# Editing a nanobody against a Bacteroidota cytochrome c domain-containing protein

Target sequence, possibly one domain of the protein: MFFGFNSAPPKVPDARQVKKSADAVRAGTKIYLDKCQICHDAQDIDMRKKSYTQMMPMLASMVDMEKLSKKEIDQVAAYVYSVSKK

Starting nanobody sequence: QVQLVESGGGLVQAGGSLRLSCAASERLDSLGTMGWFRQAPGKEREFVAAIETSDGDTDYADSVKGRFTISRDNNKNTISLQMNSLKPEDTAVYYCAAMRADVILPESEFYTHWGQGTQVTVSS

Predicted complex (target, then binder):
């Protein structure tokens, strides 16, 4: 890891750090549906074509825009991981 | 945009069997999880069973475990619900539903796509 490359927006977990339990996904799904102003079926179709790592920039932008707490970020990340290509 | 169309509902005597089918207008692997809900008159829609379309993992409501079996046919873009040992309490409109996530959640609010429903009536 090179210094300075991780000075981006609020940290979101990488694929290894994501909580994968059904409870985390349930909570994250509620946050995503409630807070994501651009959520619709076309967006979900696109998310299923990308890995979680490919989705991390979008997730980082969304969590920053929505001012999500650390707990909420972890939960929304669980949801995004559950949709993403494995 | 995905269309879900149920078939196979009808009238059956208690103890009998019925098989529901749901055809999807797109490949099941683009839909993460599909399942069945039911709603009796005056009651809230309740979870019955679901299947993750990629790996075939399933989950069932306690009230139907051992009697109902959900299955998928990815080649035909269908899921099915085999209902055995039917009881009058199983009488409801059965809805096919889908969500674009690889997780089974029983809350109807997470399913973004719904069929029109098919009536199942179990007489005593």
């Amino acid at each position: 890891m090179f210094f300075g490359f991780n000075s981006a927006p609020p940290k979101v977990p990488d694929a290894r750090q994501v909580k994968k339990s059904a409870d985390a996904v349930r909570a994250g799904t509620k946050i995503y549906l409630d807070k994501c102003q651009i959520c619709h079926d076309a967006q979900d179709i696109d998310m299923r074509k990308k890995s979680y790592t490919q989705m991390m920039p979008m997730l980082a932008s969304m969590v920053d825009m929505e001012k999500l707490s650390k707990k909420e970020i972890d939960q929304v990340a669980a949801y995004v991981y559950s949709v993403s290509k494995k | 945009q995905v269309q879900l169309v149920e078939s196979g509902g009808g009238l059956v005597q208690a103890g009998g069997s019925l098989r529901l089918s749901c055809a999807a207008s797109e490949r099941l692997d683009s839909l993460g999880t599909m399942g069945w809900f039911r709603q009796a008159p005056g009651k809230e829609r309740e979870f019955v069973a679901a299947i993750e379309t990629s790996d075939g993992d399933t989950d069932y409501a306690d009230s139907v475990k051992g009697r109902f079996t959900i299955s998928r046919d990815n080649n035909k873009n269908t899921i099915s619900l085999q209902m055995n040992s039917l009881k009058p309490e199983d009488t409801a409109v059965y809805y096919c539903a889908a969500m674009r996530a690889d997780v089974i959640l029983p809350e109807s609010e997470f399913y973004t796509h719904w069929g029109q429903g098919t009536q199942v009536t179990v007489s005593s």

The site on this cytochrome c domain-containing protein was largely helical, spanning target residues A22 to L33, D41 to R48, and Y79 to K86. The nanobody engaged it mainly through its CDR3 loop, while CDR1 residues D29 and S30 made backbone hydrogen bonds to target R48. Numbering is sequential along each chain and follows no antibody scheme.

All structures and effects on binding were computed, and none was tested experimentally. Each design was compared with the best one so far, called the parent sequence.

## CDR3 and the edge of CDR1

The edit M99G, near the start of CDR3, lowered predicted affinity. The methionine had made no stable contact with the target, yet with glycine the nanobody could not be placed reliably. The side chain may have supported the loop, or glycine may have made it too flexible.

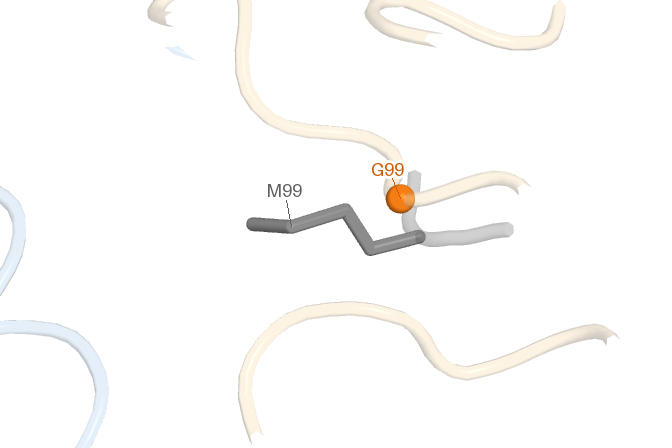
M99G with no target residue near enough to draw; close-ups show the old side chain in gray, the new one in orange and any target residues in blue. Each close-up shows one of several predicted models, with close polar atoms joined by dashes; the text follows the consensus of the predictions, so the two can differ.

A design combining G32A in CDR1 with L105S in CDR3 ranked lower. Binder G32 had only grazed target R48, whereas L105 had rested against target R26. The new complex was uncertain, and although the loss of leucine's nonpolar surface was a plausible cause, the two edits could not be separated.

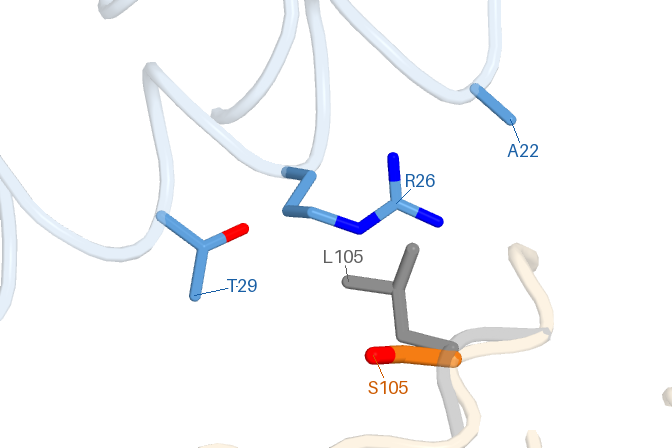
L105S, overlaid on the parent's pose, with target A22, R26 and T29.

A101S in CDR3 was expected to enhance affinity and entered the parent sequence. Alanine had only brushed target R48, S82 and V83, but serine formed a hydrogen bond to S82. Binder R100 also gained packing against target V83. The hydroxyl appeared to supply a polar partner while adding little bulk.

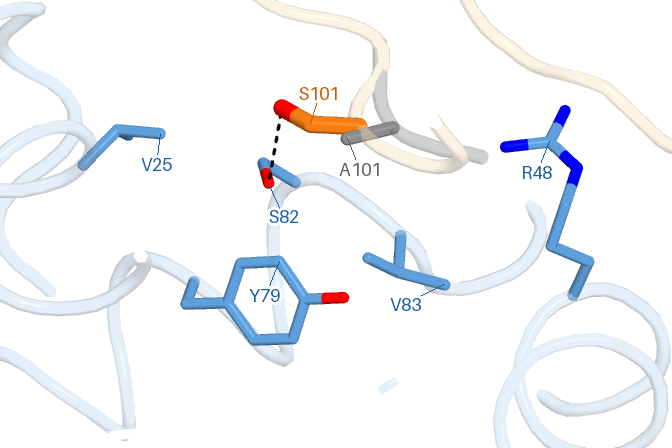
A101S with target V25, R48, Y79, S82 and V83.

With S101D, predicted affinity fell sharply. Serine's hydrogen bond to target S82 had belonged to a defined interface, whereas the aspartate design had no dependable binding geometry. Burying a negative charge near the target's nonpolar V25 and V83 was probably costly, because a carboxylate must shed tightly held water.

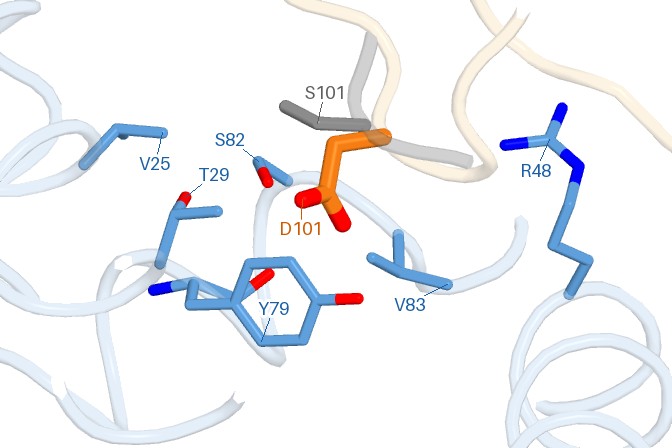
S101D, overlaid on the parent's pose, with target V25, Y79, S82 and V83.

The CDR3 pair S101T and D102E made binding far less likely, by the model. In the parent, S101 had bonded to target S82, while D102 had paired backbone to backbone with S82 and formed a salt bridge with target K86. No convincing arrangement emerged after the edits. Both preserved their chemistry but added a carbon, so either might have upset a close fit.

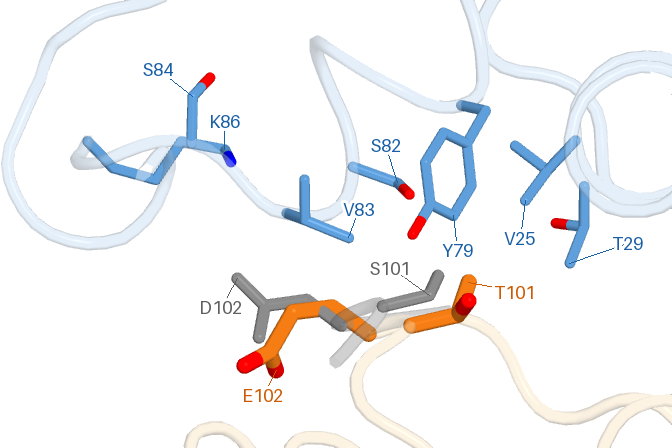
S101T and D102E with target Y79, S82, V83 and K86.

## CDR3 beside target D44, I45 and R48

R100L in CDR3 produced a large rise in predicted affinity and was carried forward. Like arginine, leucine lay against target D44, I45, R48 and V83 and made a backbone hydrogen bond to R48, so the contacts alone did not explain the gain. Arginine's initial salt bridge to target D41 was already absent from the parent. Leucine may have suited the nonpolar I45 and V83 better while removing a positive charge beside R48.

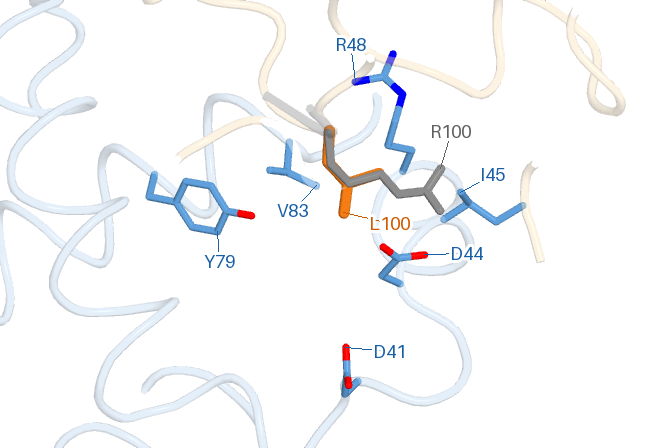
R100L with target D41, D44, I45, R48 and V83.

Together, E26M in CDR1 and L100H were predicted to be damaging. Methionine touched target I45 as glutamate had. Histidine retained target D44, V83 and the backbone bond to R48 but lost leucine's packing against I45 and R48, while binder H113 gained contact with target D41. The polar ring may have fitted less well, though E26M could also have contributed.

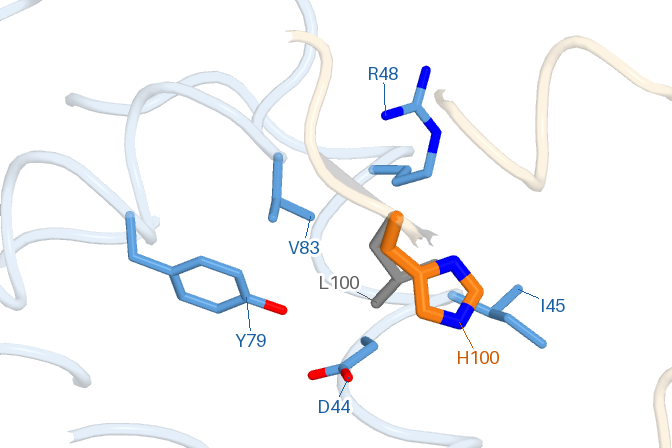
L100H with target D44, I45, R48 and V83.

## CDR3 across the target helices

The CDR3 edit F110Y was expected to reduce affinity. Both rings lay against target R26, T29 and K30, leaving no lost contact to account for the result. The added hydroxyl may have crowded the helix or been partly buried without a partner.

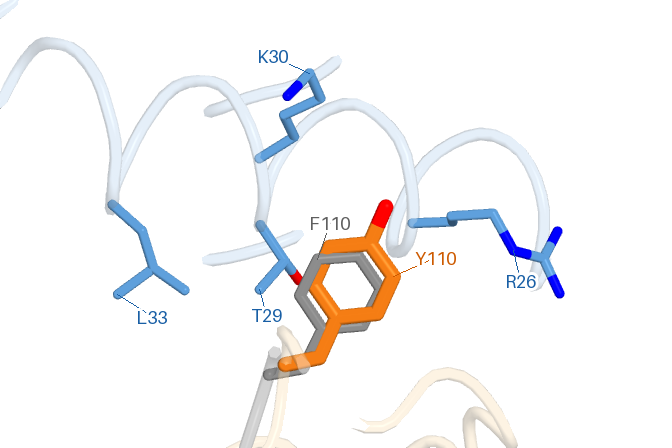
F110Y with target R26, T29, K30 and L33.

Predicted affinity fell when D102V and E107Y were combined in CDR3. Valine kept the backbone bond to target S82 but lost the packing there and the salt bridge to K86. Tyrosine still leaned on target R26 but could not replace glutamate's salt bridge. Losing either charge pair might have outweighed a new contact between binder S101 and target Y79.

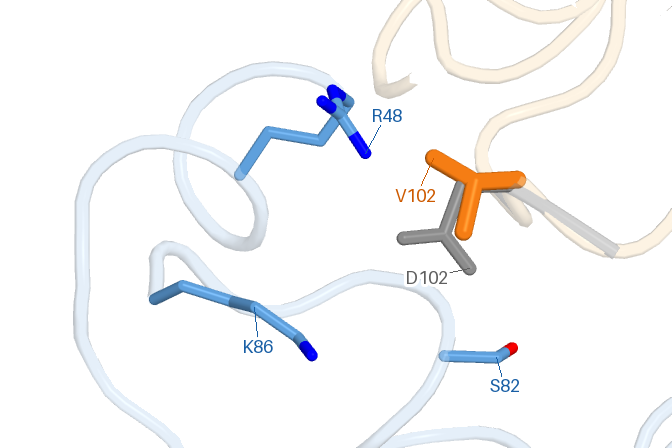
D102V with target R48, S82 and K86.

The design carrying V103F in CDR3 ranked below the parent sequence. Valine had sat against target A22 and V25. Phenylalanine kept both and reached target S21, and binder S101 picked up target Y79. These added contacts did not explain the decline, but the ring may have been too bulky for a spot that suited valine.

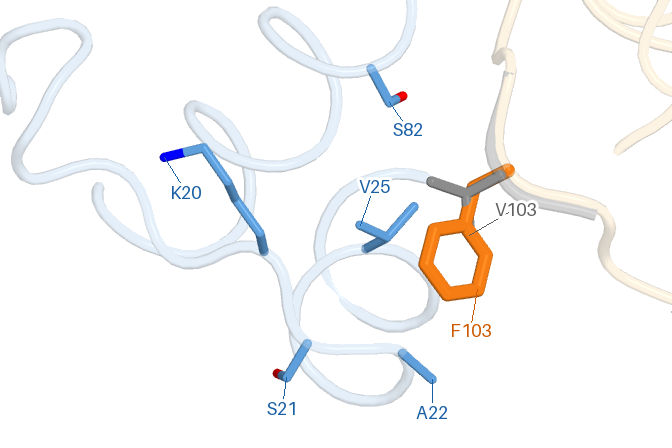
V103F with target S21, A22 and V25.

S101Q was predicted to be tolerated, ranking about level with the parent sequence, which kept serine. Glutamine exchanged the hydrogen bond to target S82 for one to T29 and spread across V25, Y79, S82 and V83. Binder F110 also reached target L33. A longer neutral side chain could apparently fit here when it found a hydrogen bond of its own.

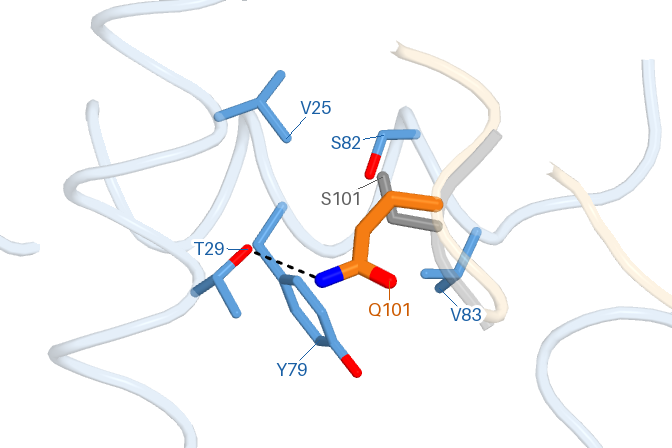
S101Q with target V25, T29, Y79, S82 and V83.

L100Q left the nanobody less likely to bind, by the model. Glutamine still met target R48 and V83, but leucine's contacts with D44 and I45 disappeared, along with the backbone bond to R48. Since glutamine is uncharged, this suggested that leucine's nonpolar character mattered beyond its lack of charge.

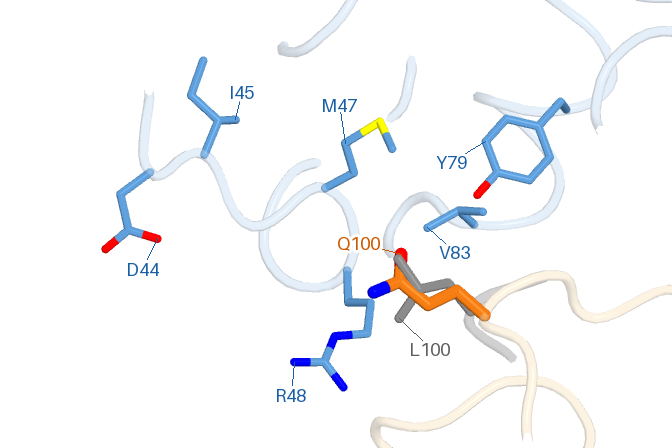
L100Q with target D44, I45, R48 and V83.

Predicted affinity held roughly steady with D102Q, and the edit was not adopted. Glutamine gave up the salt bridge to target K86 but kept the S82 contacts, touched R48, and hydrogen-bonded to the target backbone at S82, V83 and S84. Meanwhile, binder L100 lost its packing against target D44 and its backbone bond to R48. The gains and losses seemed to cancel.

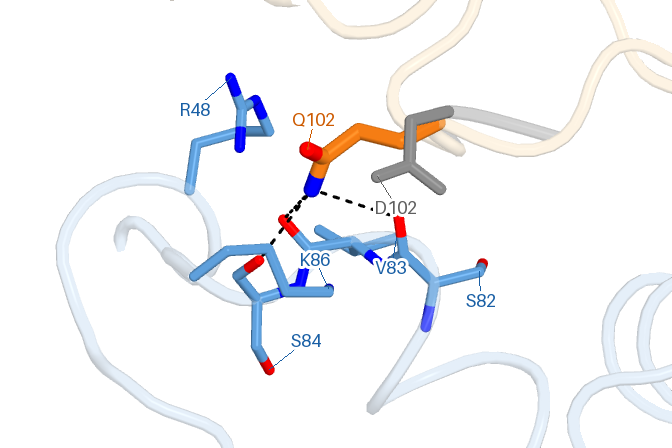
D102Q with target R48, S82, V83, S84 and K86.

## CDR1 and the CDR3 contacts around target R26 and S82

L105A was predicted to be severely damaging. Alanine still touched target R26, as leucine had, so the identity of the partner did not explain the drop. A lone methyl group probably covered much less of the arginine's hydrocarbon stem, which offers nonpolar surface despite its charged tip.

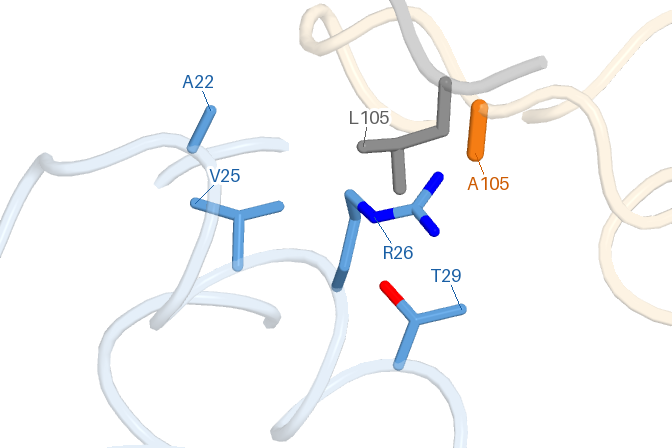
L105A with target A22, V25, R26 and T29.

Pairing S30Y in CDR1 with L105W gave a design that ranked far lower. Binder S30 had made a backbone bond to target R48, and L105 had covered target R26, but the edited nanobody found no well-defined position. Either large ring could have obstructed the approach.

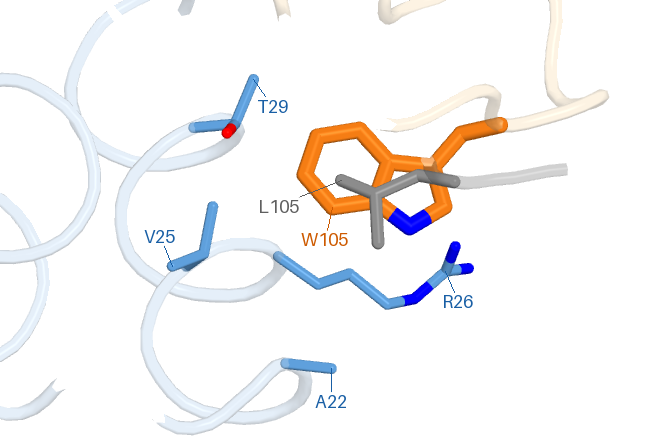
L105W with target A22, V25, R26 and T29.

Predicted affinity rose with L31F in CDR1 and F110L in CDR3, and both joined the parent sequence. Binder L31 had only skimmed target I45 and R48, whereas F31 made a backbone hydrogen bond to R48. Binder L110 kept phenylalanine's partners, target R26, T29 and K30, and binder S101 gained target Y79. The benefit could have come from a repositioned CDR1, an easier fit at 110, or both.

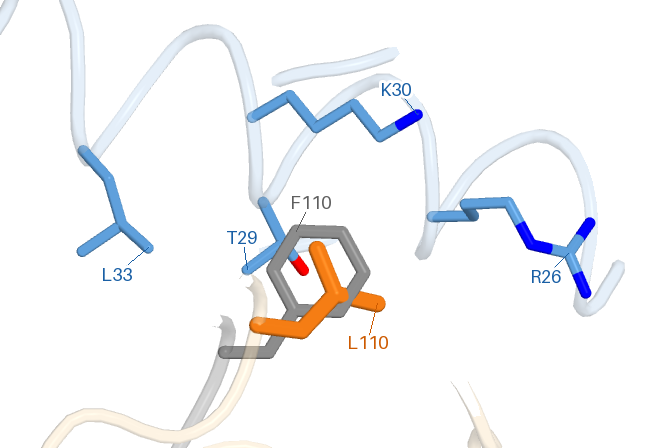
F110L with target R26, T29, K30 and L33.

Against this parent sequence, S101N ranked lower. Asparagine lay against target Y79 and S82 but lacked serine's hydrogen bond, and binder L100 lost its packing against target R48. The amide may have been too long to bond as serine did, yet too short to reach target T29 as glutamine had.

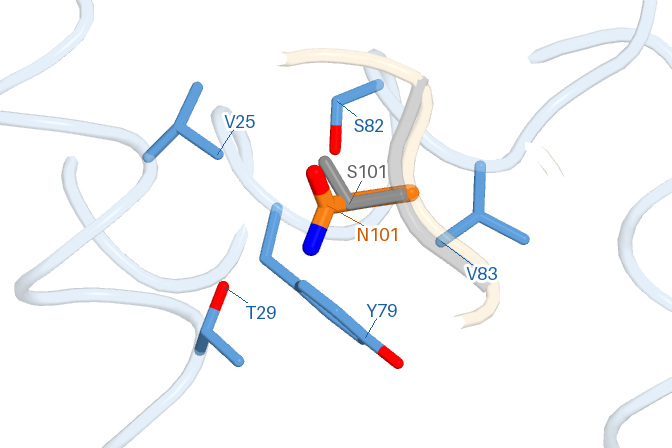
S101N with target T29, Y79, S82 and V83.

L110Y was expected to reduce affinity greatly. Tyrosine met target R26, T29 and K30 just as leucine had, but binder L105 lost contact with target V25, and binder T112 with target L33. As with F110Y, the hydroxyl-bearing ring may have fitted poorly, here shifting nearby parts of CDR3 off the helix.

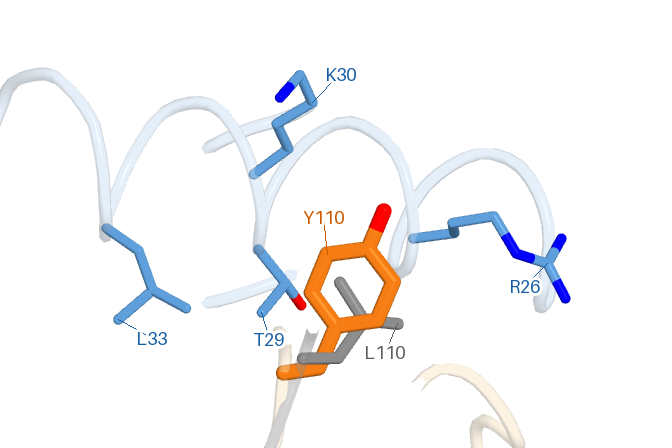
L110Y with target R26, T29, K30 and L33.

## The whole interface

The best design carried L31F, R100L, A101S and F110L. It ranked far above the starting nanobody, and its interface was modeled with confidence.

Final sequence: QVQLVESGGGLVQAGGSLRLSCAASERLDSFGTMGWFRQAPGKEREFVAAIETSDGDTDYADSVKGRFTISRDNNKNTISLQMNSLKPEDTAVYYCAAMLSDVILPESELYTHWGQGTQVTVSS

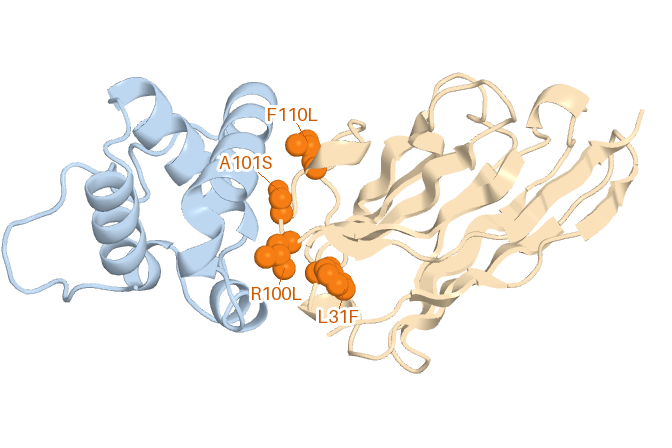
The final complex, with the target in pale blue, the binder in pale orange and side chains that differ from the start as orange spheres.

Against this target, the predictions favored a CDR3 with medium-sized aliphatic side chains. The clearest cases were leucine at binder position 100, against target D44, R48 and V83, and leucine at 105, against target V25 and R26. Valine suited 103, beside target A22 and V25. Leucine at 110 fitted along target R26, T29 and K30, although its advantage over phenylalanine was never separated from L31F.

Among polar contacts, the predictions favored a neutral side chain able to form a hydrogen bond at 101, either serine or glutamine, and aspartate or glutamine at 102, where the backbone paired with target S82. The best design also held target R48 through backbone bonds from binder D29, F31 and L100, and formed salt bridges from binder E107 and E109 to target R26 and K30, respectively.

The predictions argued against glycine at binder position 99, glutamine at 100 or a return to arginine there, aspartate or asparagine at 101, phenylalanine at 103, alanine at 105, and tyrosine at 110. Replacing the acids at 102 and 107 together with valine and tyrosine was also disfavored. Overall, side chains of fitting size and polarity appeared to matter more than simply touching more of the target.